Q: The target is S-adenosylmethionine decarboxylase, with this sequence: MWGQHLILDLGDCDREAIKDPNRIRRFSSDLVDAIDMKAFGDPVLEHFATHDPQASGYTLVQLIETSNITAHFAEQSGDVYLDVFSCRAFPEEKAIAVCEKYFAPRHIKRTSLMRGTQRTPASNAA

The starting design is a 65-residue minibinder: SPGERMVSALESEFRKKRETPEYRENPEGVRASVRNAFESVVATAGIPPEEIETLRRRVEAVLAQ

This is the structural model for those sequences.
């Protein structure tokens, strides 16, 4: 298995929370802990796309071991586009709980993928 | 630019990752993780199109070190 990819689209989030870089940094740390991983370095947080208002907002990259977390916080729509990619299995429900705690989304669209060529399965391949 | 600052941070973090047991055990996985993170930023953050190829070239250069 090449990896586990959790895609979370958070809809209609708390608008103050998604504009708060300190809250986003705390979110990154708590998310890494919740999925049983170890952060590698500080979260990278930059305010992007100011020339494209529909995409304007913070972008987070947090490296972990052989994996990463990325998120884009769309200020105008109140939506968050989160990706968690890990070469090791992780508890997706805990990741969702942290998203709820930090950003209070009104709805969550979850897509979960297991990627790989079956050379090293991390889950039971039934 | 925000894109330049993002890539500079990724370069720095990758150089540190090269010194870890995780890199020794799975160097291709670590490189893929960093590349994927950059491409996710490209897909979502609206980096000016004229900057993308220069920034991608920088990312690939550090991954080749």
């Amino acid at each position: 298995m090449w990896g586990q990819h959790l895609i979370l689209d958070l809809g209609d989030c708390d608008r103050e929370a998604i504009k708060d870089p300190n809250r986003i940094r705390r979110f990154s740390s708590d998310l890494v802990d919740a999925i049983d991983m170890k952060a590698f370095g500080d979260p990278v947080l930059e305010h992007f796309a100011t020339h494209d208002p529909q995409a304007s907002g913070y972008t987070l990259v947090q490296l972990i071991e052989t994996s990463n977390i990325t998120a884009h916080f769309a200020e105008q729509s109140g939506d968050v586009y989160l990706d968690v990619f890990s070469c090791r299995a992780f508890p997706e429900e805990k990741a969702i709980a942290v998203c709820e705690k930090y950003f209070a989304p009104r709805h969550i669209k979850r897509t979960s993928l297991m990627r790989g060529t079956q050379r090293t399965p991390a889950s039971n391949a039934a | 630019s925000p894109g330049e600052r993002m890539v500079s941070a990724l370069e720095s973090e990758f150089r540190k990752k090269r010194e870890t047991p995780e890199y020794r055990e799975n160097p291709e996985g670590v490189r893929a993780s960093v590349r994927n993170a950059f491409e996710s930023v490209v897909a979502t953050a609206g980096i000016p199109p004229e900057e993308i190829e220069t920034l991608r070239r920088r990312v690939e250069a550090v991954l080749a070190q």

Where do the two meet?

A: Binder helices 1 and 3 lie across target strands carrying the hydrophobic Val44, Phe48, Val61 and Leu63 and the polar Glu46, Thr59, Asn68, Thr70 and His72. Target loops add Phe40 and Glu65. Every structure and outcome here is a computational prediction, not a measurement.

Q: With that design as the reference, what does Asn36→Leu/Val41→Tyr do in binder helix 3?

A: It ranks far worse. In the reference, Asn36 hydrogen-bonds to target Asn68 and Val41 rests on target Thr59. The new design cannot be placed reliably, so a lost bond or crowding by tyrosine is only a guess.

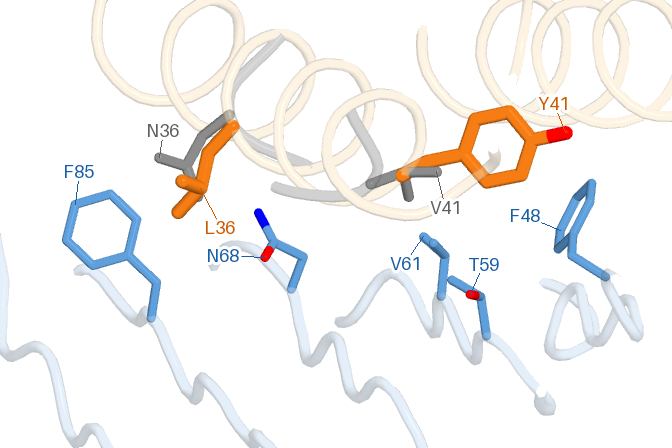
Asn36→Leu/Val41→Tyr, with old side chains gray, new ones orange, and target Phe48, Thr59, Val61, Asn68 and Phe85 blue. Only one of the repeated predictions is pictured each time, with dashes for its possible hydrogen bonds; the description keeps to bonds found in a majority of the models.

Q: And Ala37→Leu, in the same helix?

A: That is predicted to bind worse. Alanine touches target Asn68, while leucine also reaches Val61, Leu63 and Thr70. The extra contact brings no benefit, perhaps because the helix needs a small residue here to sit close to the sheet.

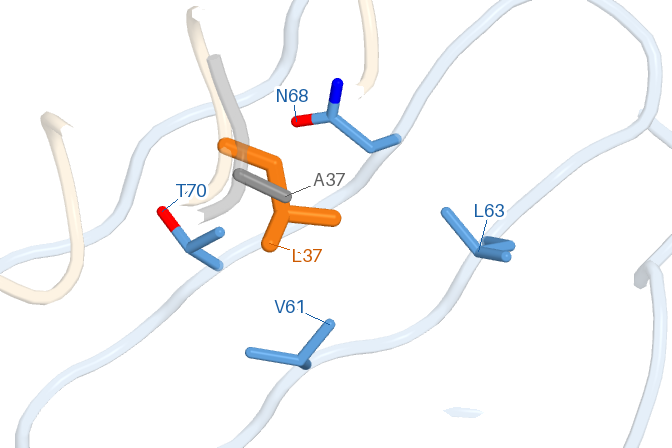
Ala37→Leu beside target Val61, Leu63, Asn68 and Thr70.

Q: What about Met6→Asn/Thr20→Gln, in helix 1 and the following loop?

A: The design ranks far lower, and its placement is uncertain. Met6 ordinarily covers target Val44, Glu46, Thr59 and Val61, and Thr20 meets target Phe40. A short, polar asparagine probably suits that largely nonpolar patch poorly, though either change could be responsible.

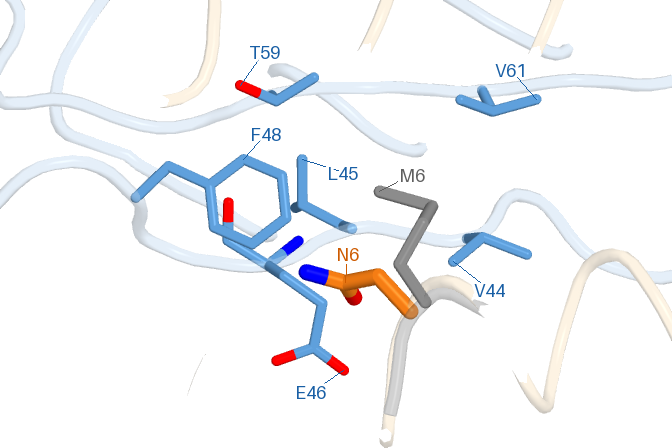
Met6→Asn laid onto the earlier design's pose, near target Val44, Glu46, Thr59 and Val61.

Q: How does Ala32→Leu/Ser40→Gly fare in helix 3?

A: It is predicted to be deleterious. Leu32 meets target Trp2 just as alanine does, while Gly40 keeps only a trace of serine's contact with target Thr70. Glycine's flexibility may also destabilize the helix.

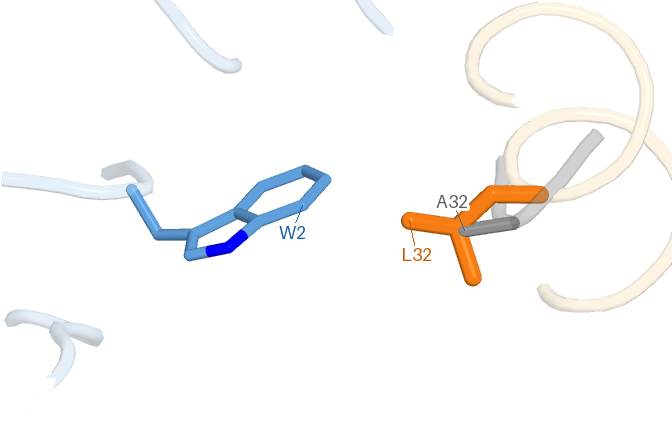
Ala32→Leu next to target Trp2.

Q: What happens with Thr44→Gln/Ala45→Tyr, where helix 3 runs into a loop?

A: This ranks worse. Position 44 trades contact with target His72 for a hydrogen bond to Asp83. Tyr45 keeps alanine's contact with target Thr59 and bonds to the backbone of Ala71 and His72, but leaves Phe48. Distant contacts with target Phe40 and Glu65 vanish too, suggesting that the added bulk shifts the binder.

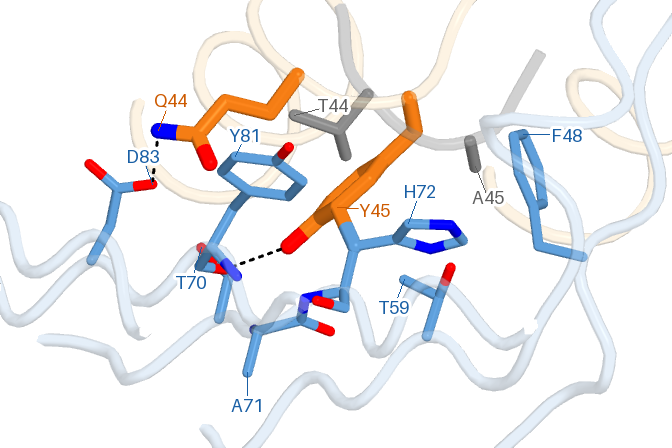
Thr44→Gln/Ala45→Tyr among target Phe48, Thr59, Ala71, His72 and Asp83.

Q: And Glu13→Leu/Glu60→Gln, in helices 1 and 4?

A: The design is predicted to bind better and becomes the reference. Glu13 touches target Leu63, whereas Leu13 lies against both Leu63 and Phe40. Taking a charge off this hydrophobic patch plausibly helps. Position 60 has no lasting target contact in either form, but its contribution cannot be separated out.

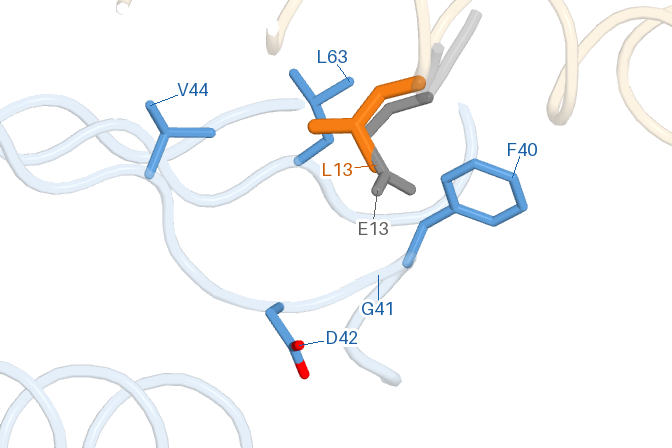
Glu13→Leu with target Phe40, Asp42, Val44 and Leu63.

Q: What do the loop changes Asn26→Leu/Ala45→Val do?

A: Together they rank far lower. Leu26 only grazes target Thr66, where asparagine has no steady partner. Val45 stays on target Phe48 but exchanges Thr59 for His72, and binder Pro2 loses target His47. As with tyrosine, there may be too little room at 45.

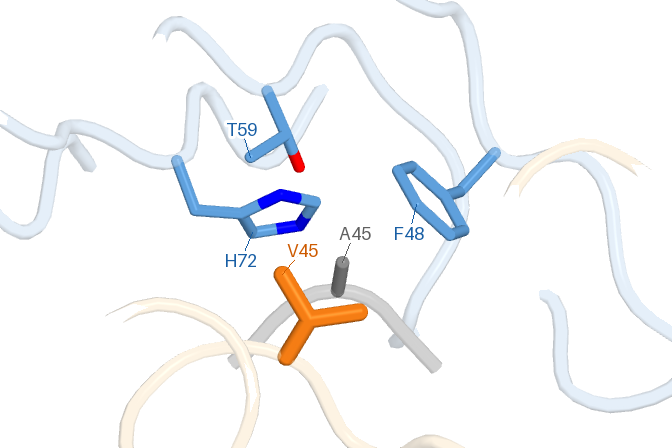
Ala45→Val near target Phe48, Thr59 and His72.

Q: How about Pro2→Ala, at the start of helix 1?

A: It is predicted to be neutral, so the reference stands. Proline touches target His47 and Phe48, and alanine retains only Phe48. The His47 contact therefore seems dispensable.

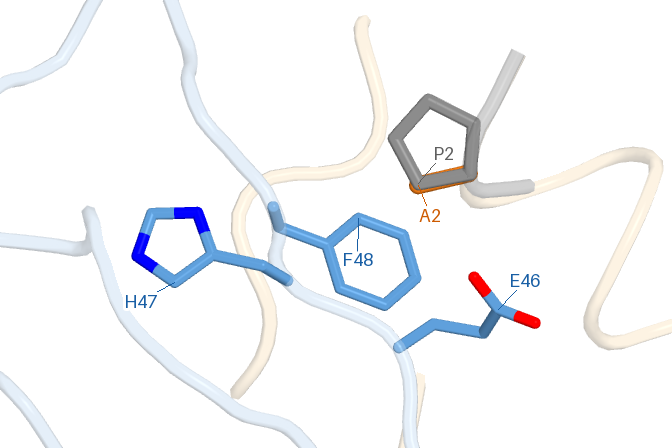
Pro2→Ala beside target Glu46, His47 and Phe48.

Q: And Met6→Tyr, a turn further along?

A: That design is predicted to bind far worse. Tyrosine keeps target Val44 and Val61 but gives up Glu46 and Thr59, and binder Pro2 comes away from target His47. Flexible methionine can probably follow this surface in a way that a rigid ring cannot.

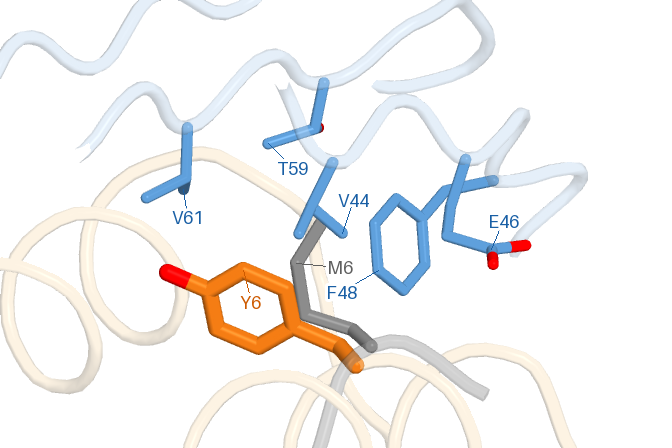
Met6→Tyr with target Val44, Glu46, Thr59 and Val61.

Q: What comes of Lys17→Tyr/Glu22→His, in helices 1 and 2?

A: It ranks about level and is not kept. Tyr17 stays on target Phe40, with backbone hydrogen bonds to Ile64 and Thr66 replacing lysine's to Glu65. His22 removes a negative charge near target Glu65 and bonds to the Thr66 backbone, while binder Asn36 gains target Phe85. The contacts do not explain why this yields no gain.

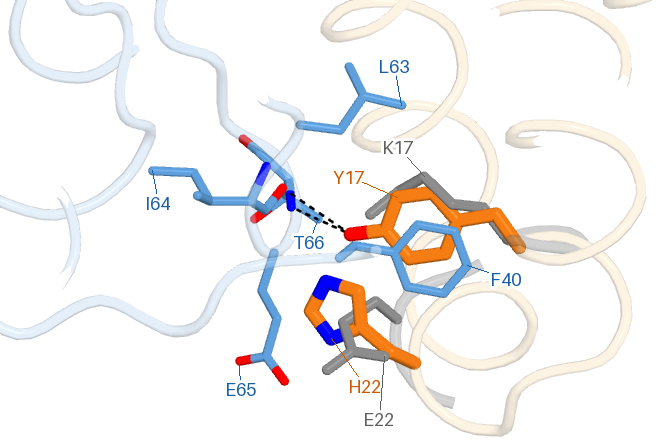
Lys17→Tyr/Glu22→His near target Phe40, Ile64, Glu65 and Thr66.

Q: What about Ile47→Ala, in the loop after helix 3?

A: The change is predicted to be strongly deleterious. Isoleucine leans on target Phe48, whereas alanine merely brushes Thr50 and His51. Binder Val41 and Ala45 both lose target Thr59, although Leu10 gains target Val61 and Leu63. The larger hydrophobic side chain appears to anchor this end of the binder.

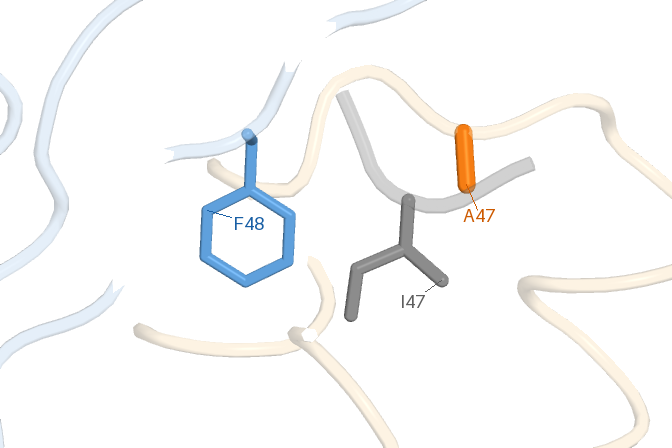
Ile47→Ala next to target Phe48.

Q: And Lys17→Met, in helix 1?

A: This ranks higher and is the new reference. Methionine gives up lysine's hydrogen bond to the target Glu65 backbone but lies against both Phe40 and Glu65. Binder Leu10, Ser33 and Asn36 also pick up target Leu63, Thr66 and Phe85, respectively. An uncharged, flexible chain may settle more easily beside the phenyl ring.

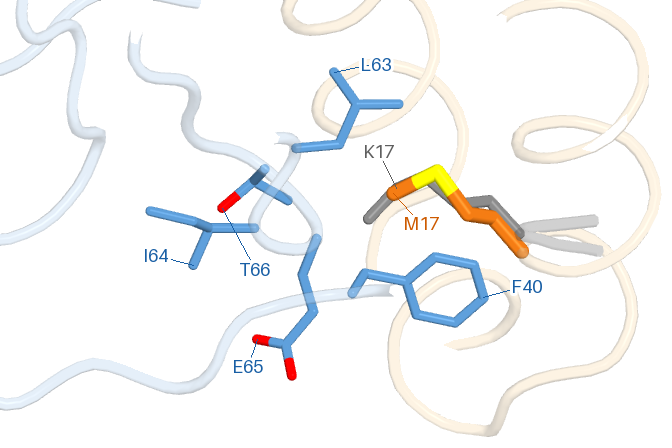
Lys17→Met with target Phe40, Leu63 and Glu65.

Q: How does Pro2→Lys/Thr44→His compare, in helices 1 and 3?

A: It ranks lower. Lys2 keeps target Phe48 and now meets His47 through a backbone hydrogen bond. His44 touches target His72 and Tyr81, as threonine does. Such similar contacts leave the decline unexplained.

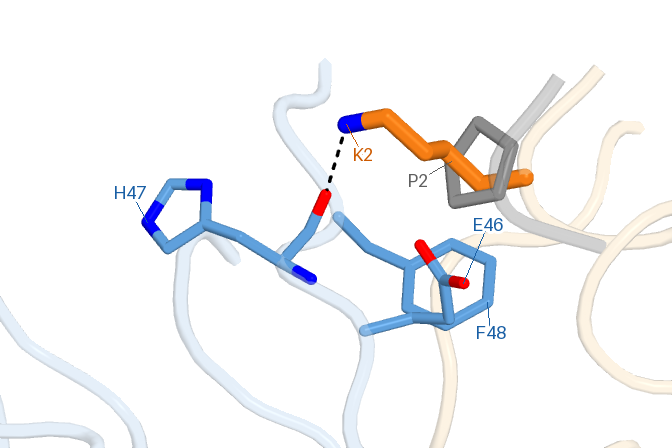
Pro2→Lys beside target Glu46, His47 and Phe48.

Q: What about Ser33→Lys/Ser40→Ala, both in helix 3?

A: The design is predicted to bind much worse. Ser33 hydrogen-bonds to the target Ser67 backbone and to Asn68. Lysine abandons those bonds and reaches target Phe40, Leu63 and the backbone of Ile64 and Glu65, while Ala40 still meets target Thr70. Helix 1 gains a salt bridge to target Asp42 but loses hydrophobic contacts from Met6, Leu10 and Leu13. Serine's short-range bonds may be what keeps the binder aligned.

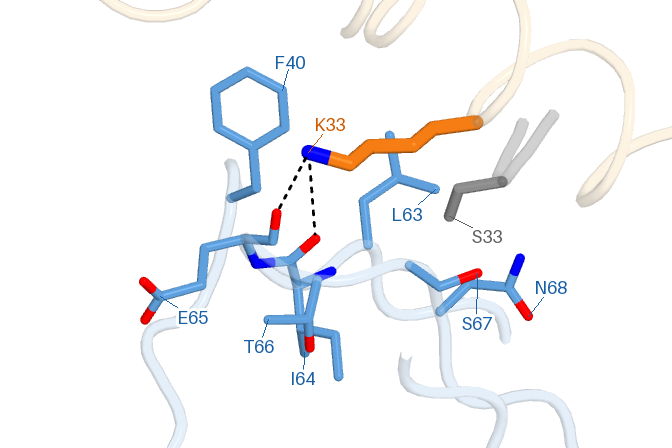
Ser33→Lys among target Phe40, Leu63, Ile64, Glu65, Ser67 and Asn68.

Q: And Met6→Leu/Leu13→Trp, in helix 1?

A: That pair ranks far worse. Leu6 holds only target Val61, losing Val44, Glu46, Phe48 and Thr59. Trp13 has the same target partners as leucine, Phe40 and Leu63, while binder Ala9, Thr20 and Glu22 lose contacts. Shorter reach at 6, excess bulk at 13, or both could be the cause.

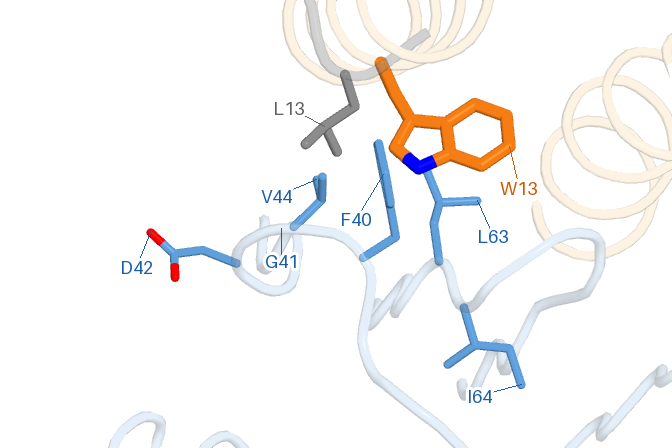
Leu13→Trp near target Phe40, Val44 and Leu63.

Q: What does Gly3→Pro/Leu13→Gln do in that helix?

A: It is predicted to be neutral and is not carried forward. Pro3 sits against target Phe48, which glycine hardly reaches. Gln13 keeps target Leu63 and swaps Phe40 for a hydrogen bond to the Asp42 backbone. Being uncharged may matter more at 13 than being hydrophobic, unless proline is masking a loss.

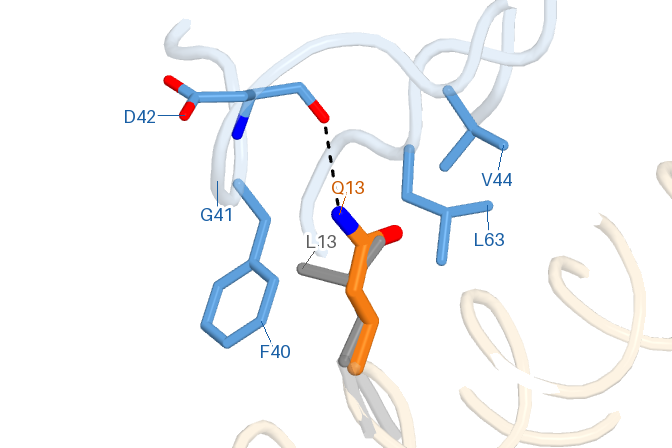
Leu13→Gln with target Phe40, Asp42 and Leu63.

Q: How about Met17→Phe/Ser40→Tyr, in helices 1 and 3?

A: This one is predicted to bind worse. Phe17 retains target Phe40 but not Glu65. Tyr40 extends beyond target Thr70 to Ala71 and Asp83, bonding to the backbone of His72 and Tyr81. Meanwhile binder Leu13 loses target Phe40, Ser33 loses target Thr66, and Asn36 loses its bond to target Asn68. Accommodating the rings may cost more than their contacts return.

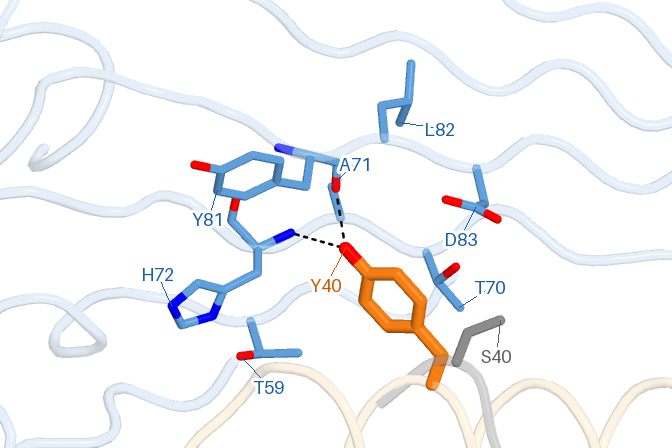
Ser40→Tyr among target Thr70, Ala71, His72, Tyr81 and Asp83.

Q: And Glu22→Ala/Ser40→Arg, in helices 2 and 3?

A: The pair is predicted to be beneficial, and the reference takes on both. Ala22 still touches target Glu65, without placing a like charge beside it. Arg40 keeps target Thr70 and adds a salt bridge to Asp83. Each plausibly improves the charge match, so neither gets sole credit.

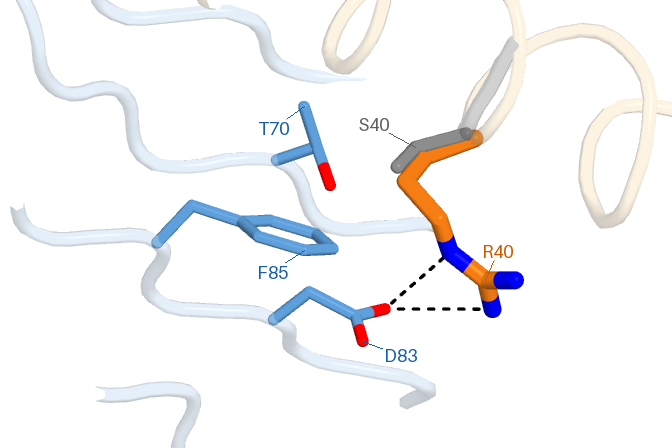
Ser40→Arg beside target Thr70, Asp83 and Phe85.

Q: What about Pro48→His/Glu51→Asn, around the start of helix 4?

A: It ranks about the same, leaving the reference in place. Histidine rests on target His51 as proline does, and binder position 51 makes no sustained target contact either way.

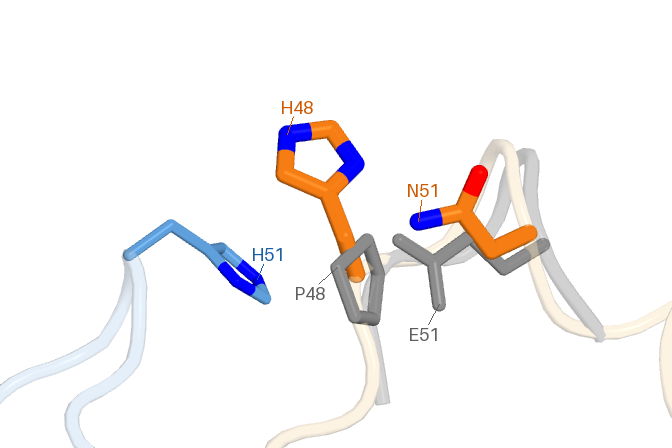
Pro48→His/Glu51→Asn with target His51.

Q: Which design is best overall?

A: The one carrying Glu13→Leu/Lys17→Met/Glu22→Ala/Ser40→Arg/Glu60→Gln. It ranks far better than the start, and its interface is predicted with confidence.

Its sequence is: SPGERMVSALESLFRKMRETPAYRENPEGVRASVRNAFERVVATAGIPPEEIETLRRRVQAVLAQ

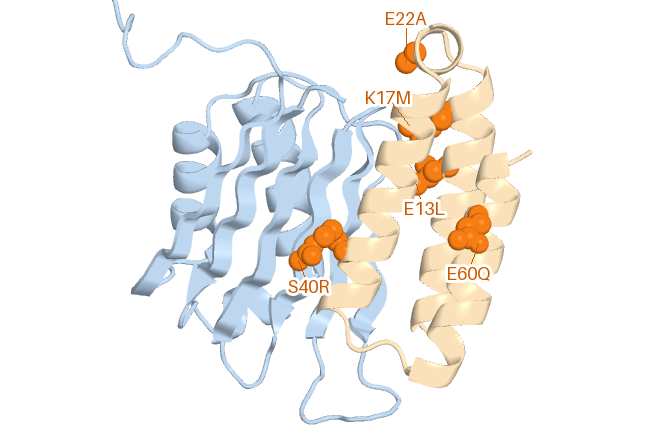
The final complex, with the target pale blue, the binder pale orange, and side chains that differ from the start as orange spheres.

Q: So what does this target want from a binder?

A: The predictions favor well-fitted hydrophobic side chains: Met6 over target Val44, Thr59 and Val61, Ile47 on target Phe48, and flexible Met17 beside target Phe40. Near target Leu63, they favor a medium-sized, uncharged residue at 13.

Among polar contacts, they favor Ser33 bonding to target Ser67 and Asn68, Arg40 pairing with target Asp83, and no negative charge at 22 beside target Glu65, although this evidence comes from paired changes.

They argue against replacing Met6, shrinking Ile47, lengthening Ser33, or enlarging Ala37 and probably Ala45. Designs that add contacts while disturbing existing ones tend to rank lower, so a new side chain should match its patch of the target and leave the rest of the binder seated.